Fitting a minibinder to a DUF86 protein

How can a small protein cover a patch of greasy side chains while accommodating the charged ones around it? That is the problem posed by this site on a DUF86 domain-containing protein from Alphaproteobacteria. All structures and outcomes here are predicted by computer, and none is measured.

Target: MTANRLPDYLDHMRLAASEALDFLEGSSFNTFAEDRRTQKAVFMSLIFIGEAAARILERFPDFTAAHPEIAWVEMRGMRNRLTHVYFEVDLAIIWNTVQQELPRLLRSLEPQ

Starting binder: MSRNENKEIWRLLYKILASQDREVFEEQKKEVEEMLKGVPSDSESARILRMLLRLIDMFLEDIEEDAEEVEEEEE

Here is the predicted structure of the unmutated complex.
């Protein structure tokens, strides 16, 4: 047992969260709701975040237990919804996730 | 960006998420790299394709580490 992959997963989460915020920079909800290409880019970013969270939950459960401020299971749940039923997704929920939860996630993931 | 680019990226993503096979990941990585050459480097498509490459690399590294862990458990 020699390699610790946790920093790589955390880096992936940070980059994907930053990309989602960048895709929506300067946008309003109405602009987002009418721009299907940007919607799909944001959906993919959230899937990337949720996949990394699923891997961390699986391979590093002690870390996720030590960091309950990070919504690991909820991010995995979002990935599952977006990969299976994205056409039924509530865009207001997606918008609020990006605007409210991703900045909090990034602060929680800042290097110490 | 275009409908065709979005459709192809989604198909690649689903194939990668459904697989655990190194050969599938290696084939998909080459396809993503080729698509990346065909799009502007500052485009939404390029940004998504680079994140997809990182995901594929994560999966390939996990496969290598899992194989190394099996070897290290030998006495």
């Amino acid at each position: 047992m020699t390699a610790n992959r946790l920093p790589d997963y955390l880096d992936h989460m940070r980059l994907a969260a930053s990309e989602a915020l960048d895709f929506l920079e300067g946008s309003s909800f109405n602009t987002f709701a009418e721009d299907r290409r940007t919607q799909k880019a944001v959906f993919m970013s959230l899937i990337f975040i949720g996949e990394a969270a699923a891997r961390i939950l699986e391979r590093f459960p002690d870390f996720t237990a030590a960091h309950p401020e990070i919504a690991w299971v909820e991010m995995r749940g979002m990935r599952n919804r977006l990969t299976h039923v994205y056409f039924e997704v509530d865009l207001a929920i997606i918008w609020n996730t990006v605007q409210q939860e991703l900045p909090r996630l990034l602060r929680s993931l800042e290097p110490q | 960006m275009s409908r065709n680019e979005n459709k192809e990226i989604w198909r690649l993503l689903y194939k990668i998420l459904a697989s655990q096979d190194r050969e599938v990941f290696e084939e998909q990585k080459k396809e993503v790299e080729e698509m990346l050459k065909g799009v502007p480097s500052d485009s939404e498509s390029a940004r998504i394709l680079r994140m997809l490459l990182r995901l594929i690399d994560m999966f390939l590294e996990d496969i290598e580490e899992d194989a190394e862990e099996v070897e290290e458990e030998e006495e």

The binder faces the target with its first and third helices. Each trial mutates the template, the best design so far, and is compared with it. Residues belong to the binder unless marked as the target's.

Q: S2 grazes target R37, while M58 lies against target Y9 and H12. What do S2K and M58T do?

A: The pair is inferior by the score, and no reliable complex is predicted. Threonine may be too short to replace methionine, but the mutations are not separated here.

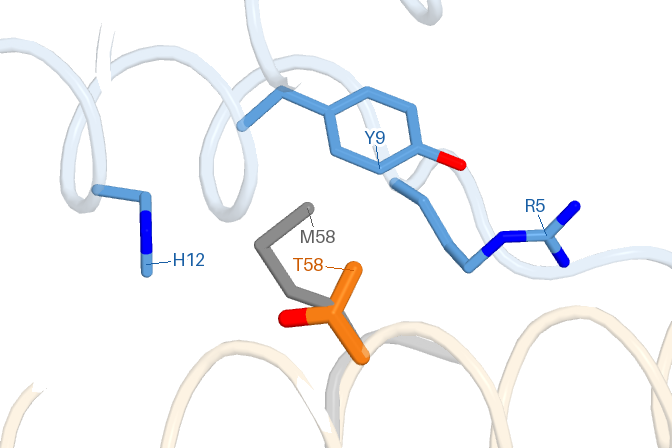
M58T near target R5, Y9 and H12, with the old side chain gray, the new one orange and target residues blue. Each close-up shows one of several predicted models, with close polar atoms joined by dashes; the description keeps to bonds found in a majority of the models.

Q: N6 rests on target K40, and D66 forms a salt bridge with target R59. What about N6S with D66L?

A: The score is about level. S6 only brushes the target and L66 makes no lasting contact, so that salt bridge appears dispensable.

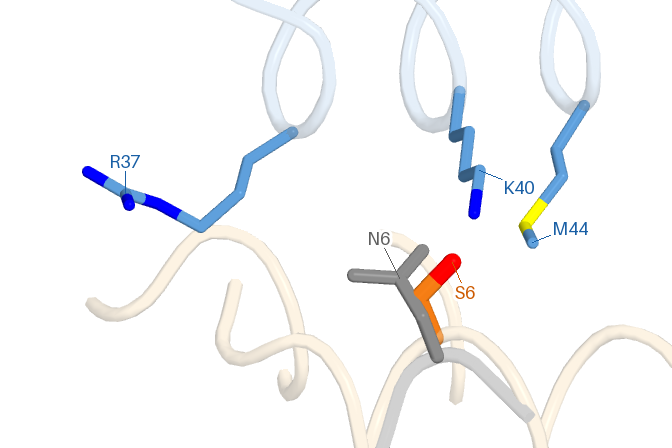
N6S near target R37, K40 and M44.

Q: L17 touches target E51, and E65 touches target R5. How do L17F and E65V fare?

A: They are inferior by the score, leaving the binder's placement uncertain. Added bulk at 17 or lost charge at 65 could be responsible.

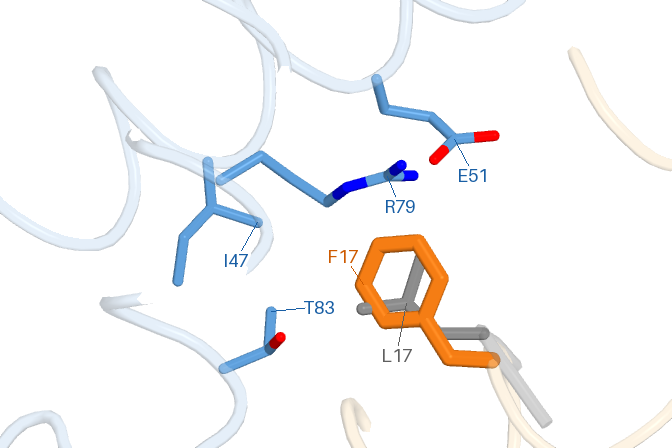
L17F near target I47, E51 and T83.

Q: Q20 has no stable contact, while M51 covers target L15, A16, E19 and F48. What follows from Q20T and M51Q?

A: The score hardly moves. T20 stays free, and Q51 keeps those partners except target L15, perhaps because glutamine has a similar reach to methionine.

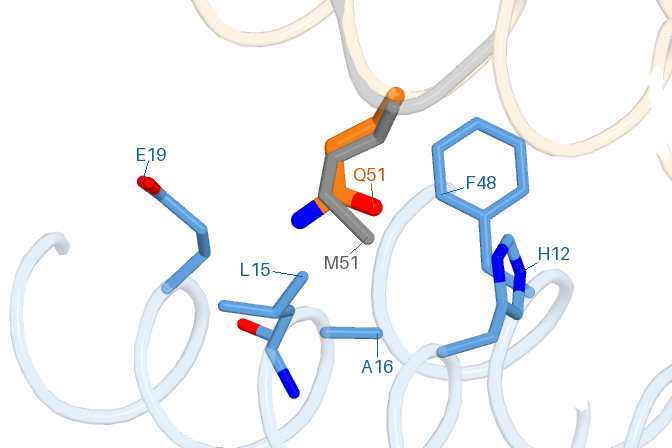
M51Q near target L15, A16, E19 and F48.

Q: Neither R3 nor S45 holds a steady contact. Do R3E and S45E matter?

A: This design is superior by the score and becomes the template. E45 and its neighbor E44 both form salt bridges with target R37, which loses a hydrogen bond to M1. E3 stays unengaged. Charge pairing plausibly helps, though either mutation could contribute.

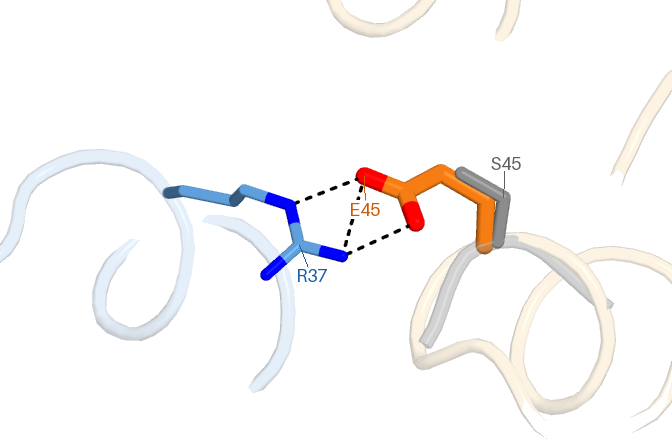
S45E near target R37.

Q: M58 lies on target Y9 and makes a backbone hydrogen bond with target R5. What does M58F bring?

A: By the score, it is a tie. The ring reaches further partners, including target F48 and R55, but the hydrogen bond goes and the first helix loses packing on target M44 and I47. Gains and losses may cancel.

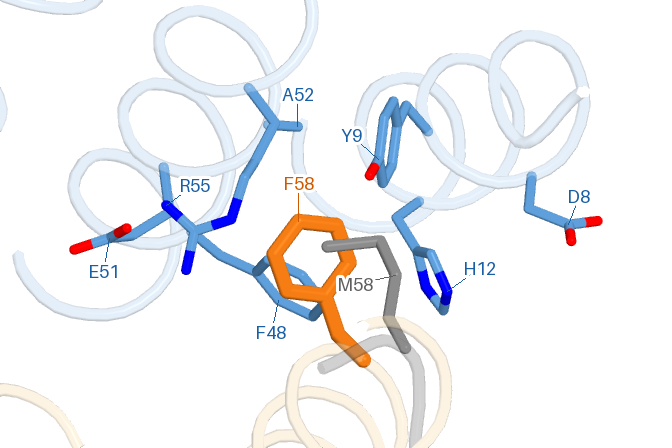
M58F near target Y9, H12, F48 and R55.

Q: N6 now just skims target R37, K40 and M44. What happens with N6G?

A: The score is essentially unchanged. Glycine only grazes target M44, suggesting that asparagine contributes little.

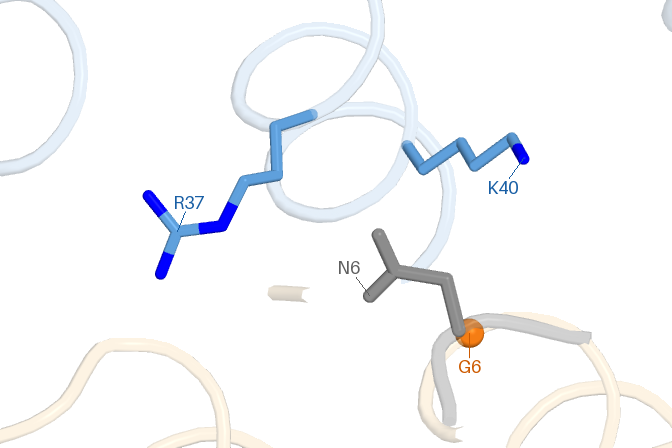
N6G near target R37 and K40.

Q: I48 sits among target F23, A41, M44 and F48. D62 pairs with target R5 and R55 and hydrogen-bonds to target Y9. What of I48V with D62Q?

A: The result is far inferior by the score, with no dependable docking. Valine may underfill a hydrophobic hollow, and glutamine cannot form salt bridges. Either loss could explain it.

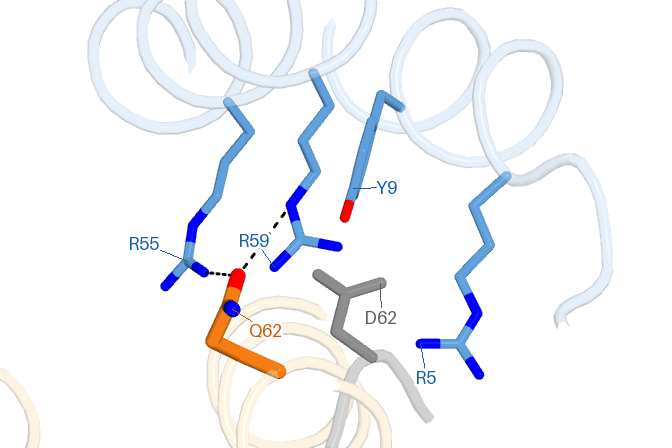
D62Q near target R5, Y9, R55 and R59.

Q: R47 forms salt bridges with target E19 and D22, while E69 brushes target M1. How do R47K and E69K compare?

A: The score rates them inferior. K47 retains only packing on target F23, K69 has no steady partner, and E44 loses target R37. Arginine's broad charged group probably spans the two acids better than lysine's tip.

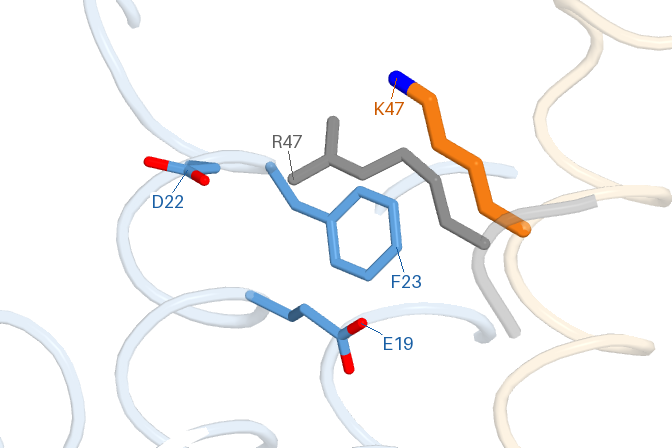
R47K near target E19, D22 and F23.

Q: E44 touches target F23, pairs with target R37 and hydrogen-bonds to target T38. What does E44M do?

A: It is superior by the score and is carried forward. Methionine gives up both polar bonds but packs against all three residues and target A41. A nonpolar chain seems to suit this spot, while E45 remains available to balance the arginine.

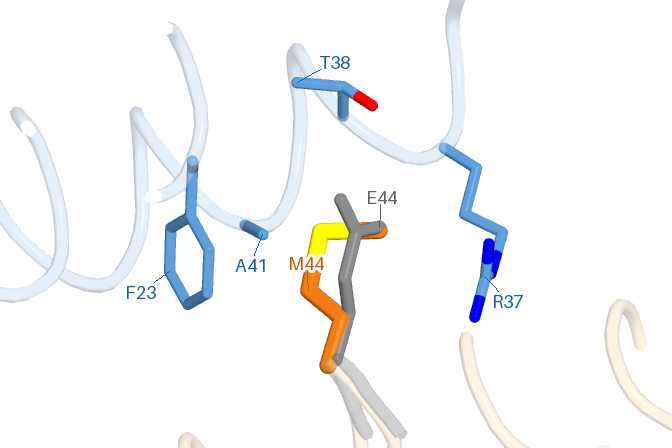
E44M near target F23, R37, T38 and A41.

Q: In this template, N6 leans on target K40. What comes of N6M?

A: The mutant is superior by the score and takes over as template. M6 touches target K40 and M44, and L13 also meets target M44. Methionine likely buries surface that asparagine, serine and glycine are too short to cover well.

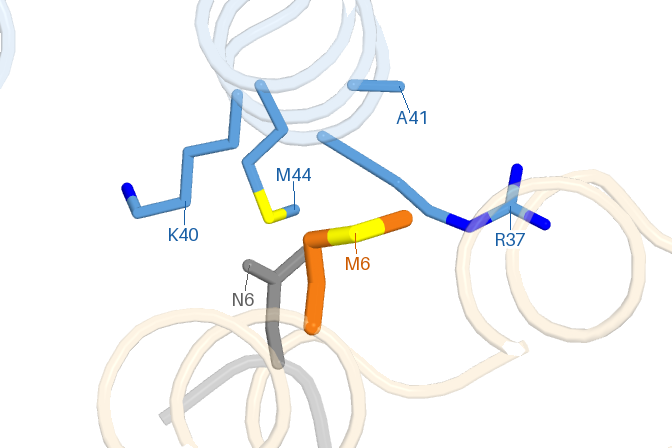
N6M near target R37, K40, A41 and M44.

Q: W10 contacts target F43, M44, I47 and Y86, and M51 contacts target H12, L15, A16 and F48. What about W10F with M51L?

A: By the score the pair is superior, so both are kept. Each retains its partners, with F10 adding target K40 and L51 adding target E19. Y14 gains a hydrogen bond to the backbone of target L82. The helices may seat more snugly, but neither mutation can be credited alone.

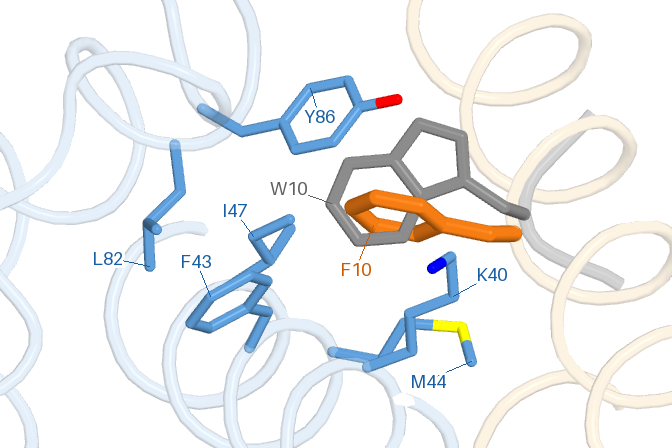
W10F near target K40, F43, M44, I47 and Y86.

Q: L17 meets target E51, and L52 meets target F48. How do L17Y and L52R turn out?

A: They are far inferior by the score, and the prediction finds no trustworthy arrangement. Arginine may put charge into a greasy contact. A ring at 17 is also suspect again, though never tested alone.

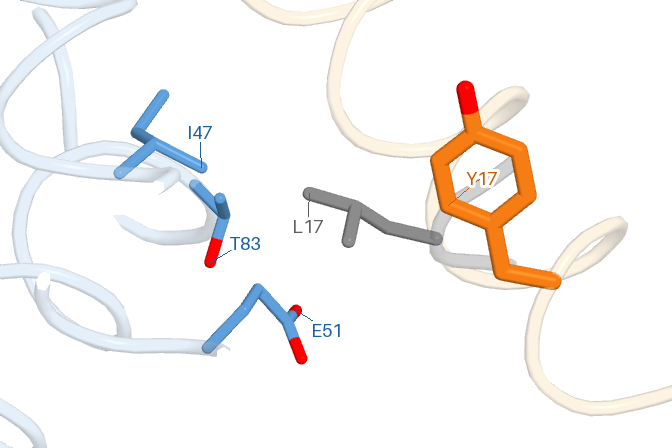
L17Y near target I47, E51 and T83.

Q: S2 and E69 make glancing contact with target R37 and T2, respectively. What if S2K and E69K are combined?

A: The score stays about the same. K2 remains marginal, and K69 approaches the like charge of target R59 while E65 pairs with that arginine. This tolerance points to M58T and R47K as the likelier causes in trials 1 and 9, although the template has since changed.

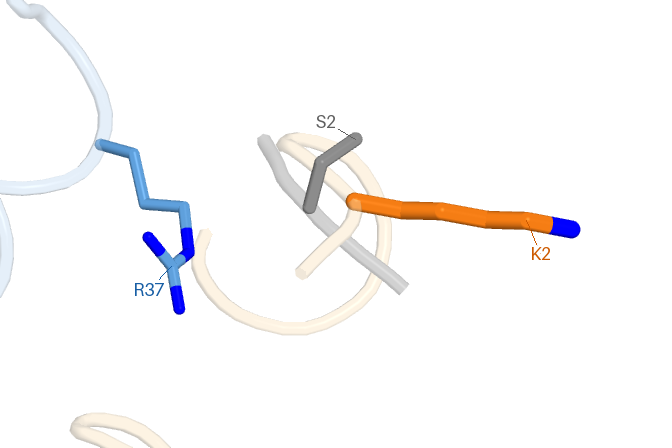
S2K near target R37.

Q: P40 has no regular partner, and E61 rests on target R5. What is the effect of P40D and E61A?

A: The design is comparable by the score. D40 stays out of the interface and A61 hardly reaches target R5, so the glutamate's packing seems expendable.

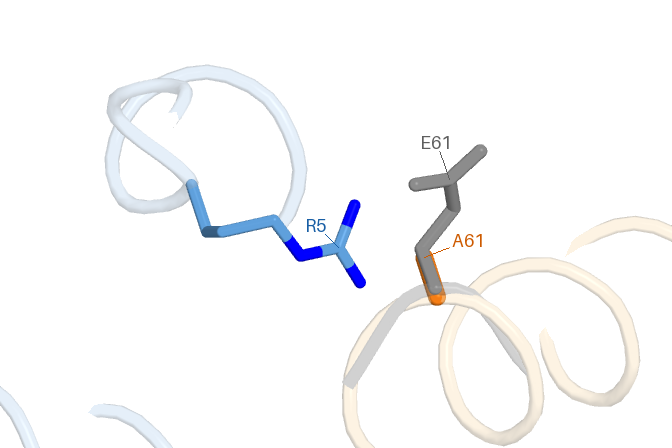
E61A near target R5.

Q: I48 contacts target F23, A41, M44 and F48, while E72 has no steady contact. What do I48W and E72L give?

A: The score finds them far inferior. W48 loses both target phenylalanines, M6 loses target A41 and M44, and L72 remains unengaged. Tryptophan is probably too bulky for the hollow.

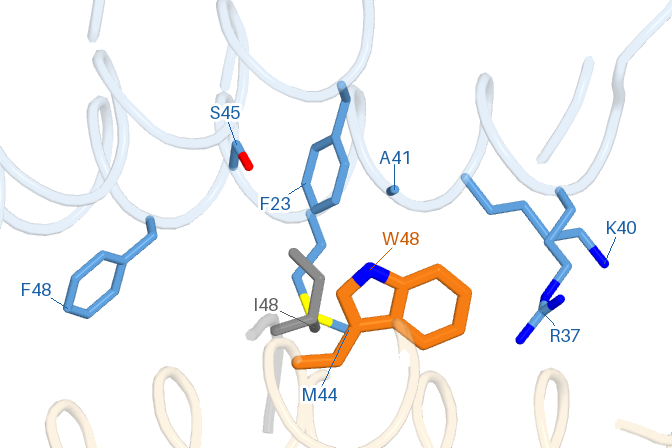
I48W near target F23, A41, M44 and F48.

Q: L55 lies against target H12 and F48. How does L55M with E72L fare?

A: It is neither superior nor inferior by the score. M55 keeps target F48 and trades target H12 for E51, apparently an even exchange. L72 again stays free, which implicates I48W in the previous trial.

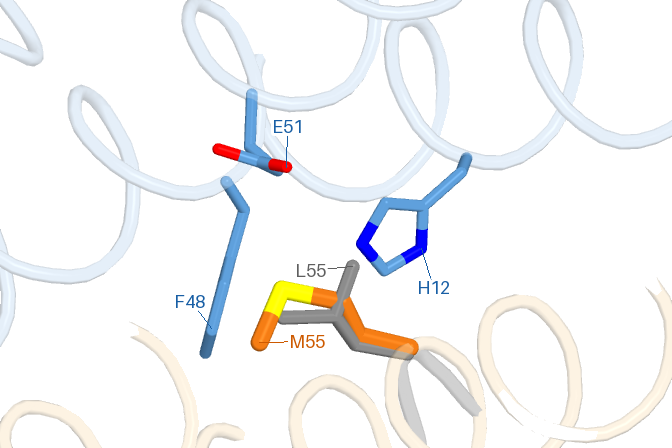
L55M near target H12, F48 and E51.

The best design comes from trial 12 and carries R3E, N6M, W10F, E44M, S45E and M51L. It is far superior to the start by the score, and its interface is predicted with confidence.

Final binder: MSENEMKEIFRLLYKILASQDREVFEEQKKEVEEMLKGVPSDSMEARILRLLLRLIDMFLEDIEEDAEEVEEEEE

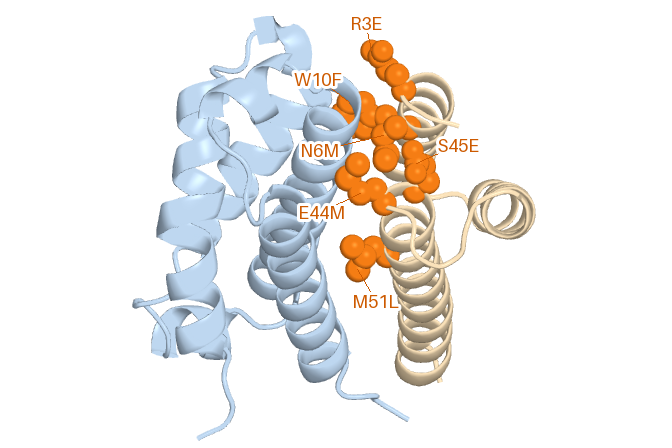
The final complex, with the target pale blue, the binder pale orange and side chains that differ from the start as orange spheres.

The predictions favor a well-fitted hydrophobic center. M6, F10 and L13 gather around target M44, while I48, L51, L52 and L55 surround target F48. Methionine suits positions 6 and 44, and position 58 accepts a large nonpolar side chain, methionine or phenylalanine. Around the center, the favored design matches charges: R47 with target E19 and D22, E45 with target R37, and D62 with target R5, R55 and R59. Positions 2, 61, 66, 69 and 72 appear more forgiving.

The predictions argue most directly against tryptophan at 48, lysine at 47 and threonine at 58. On less certain evidence from paired mutations, they also favor keeping leucine at 17 and 52, and avoiding a smaller side chain at 48 or a neutral one at 62.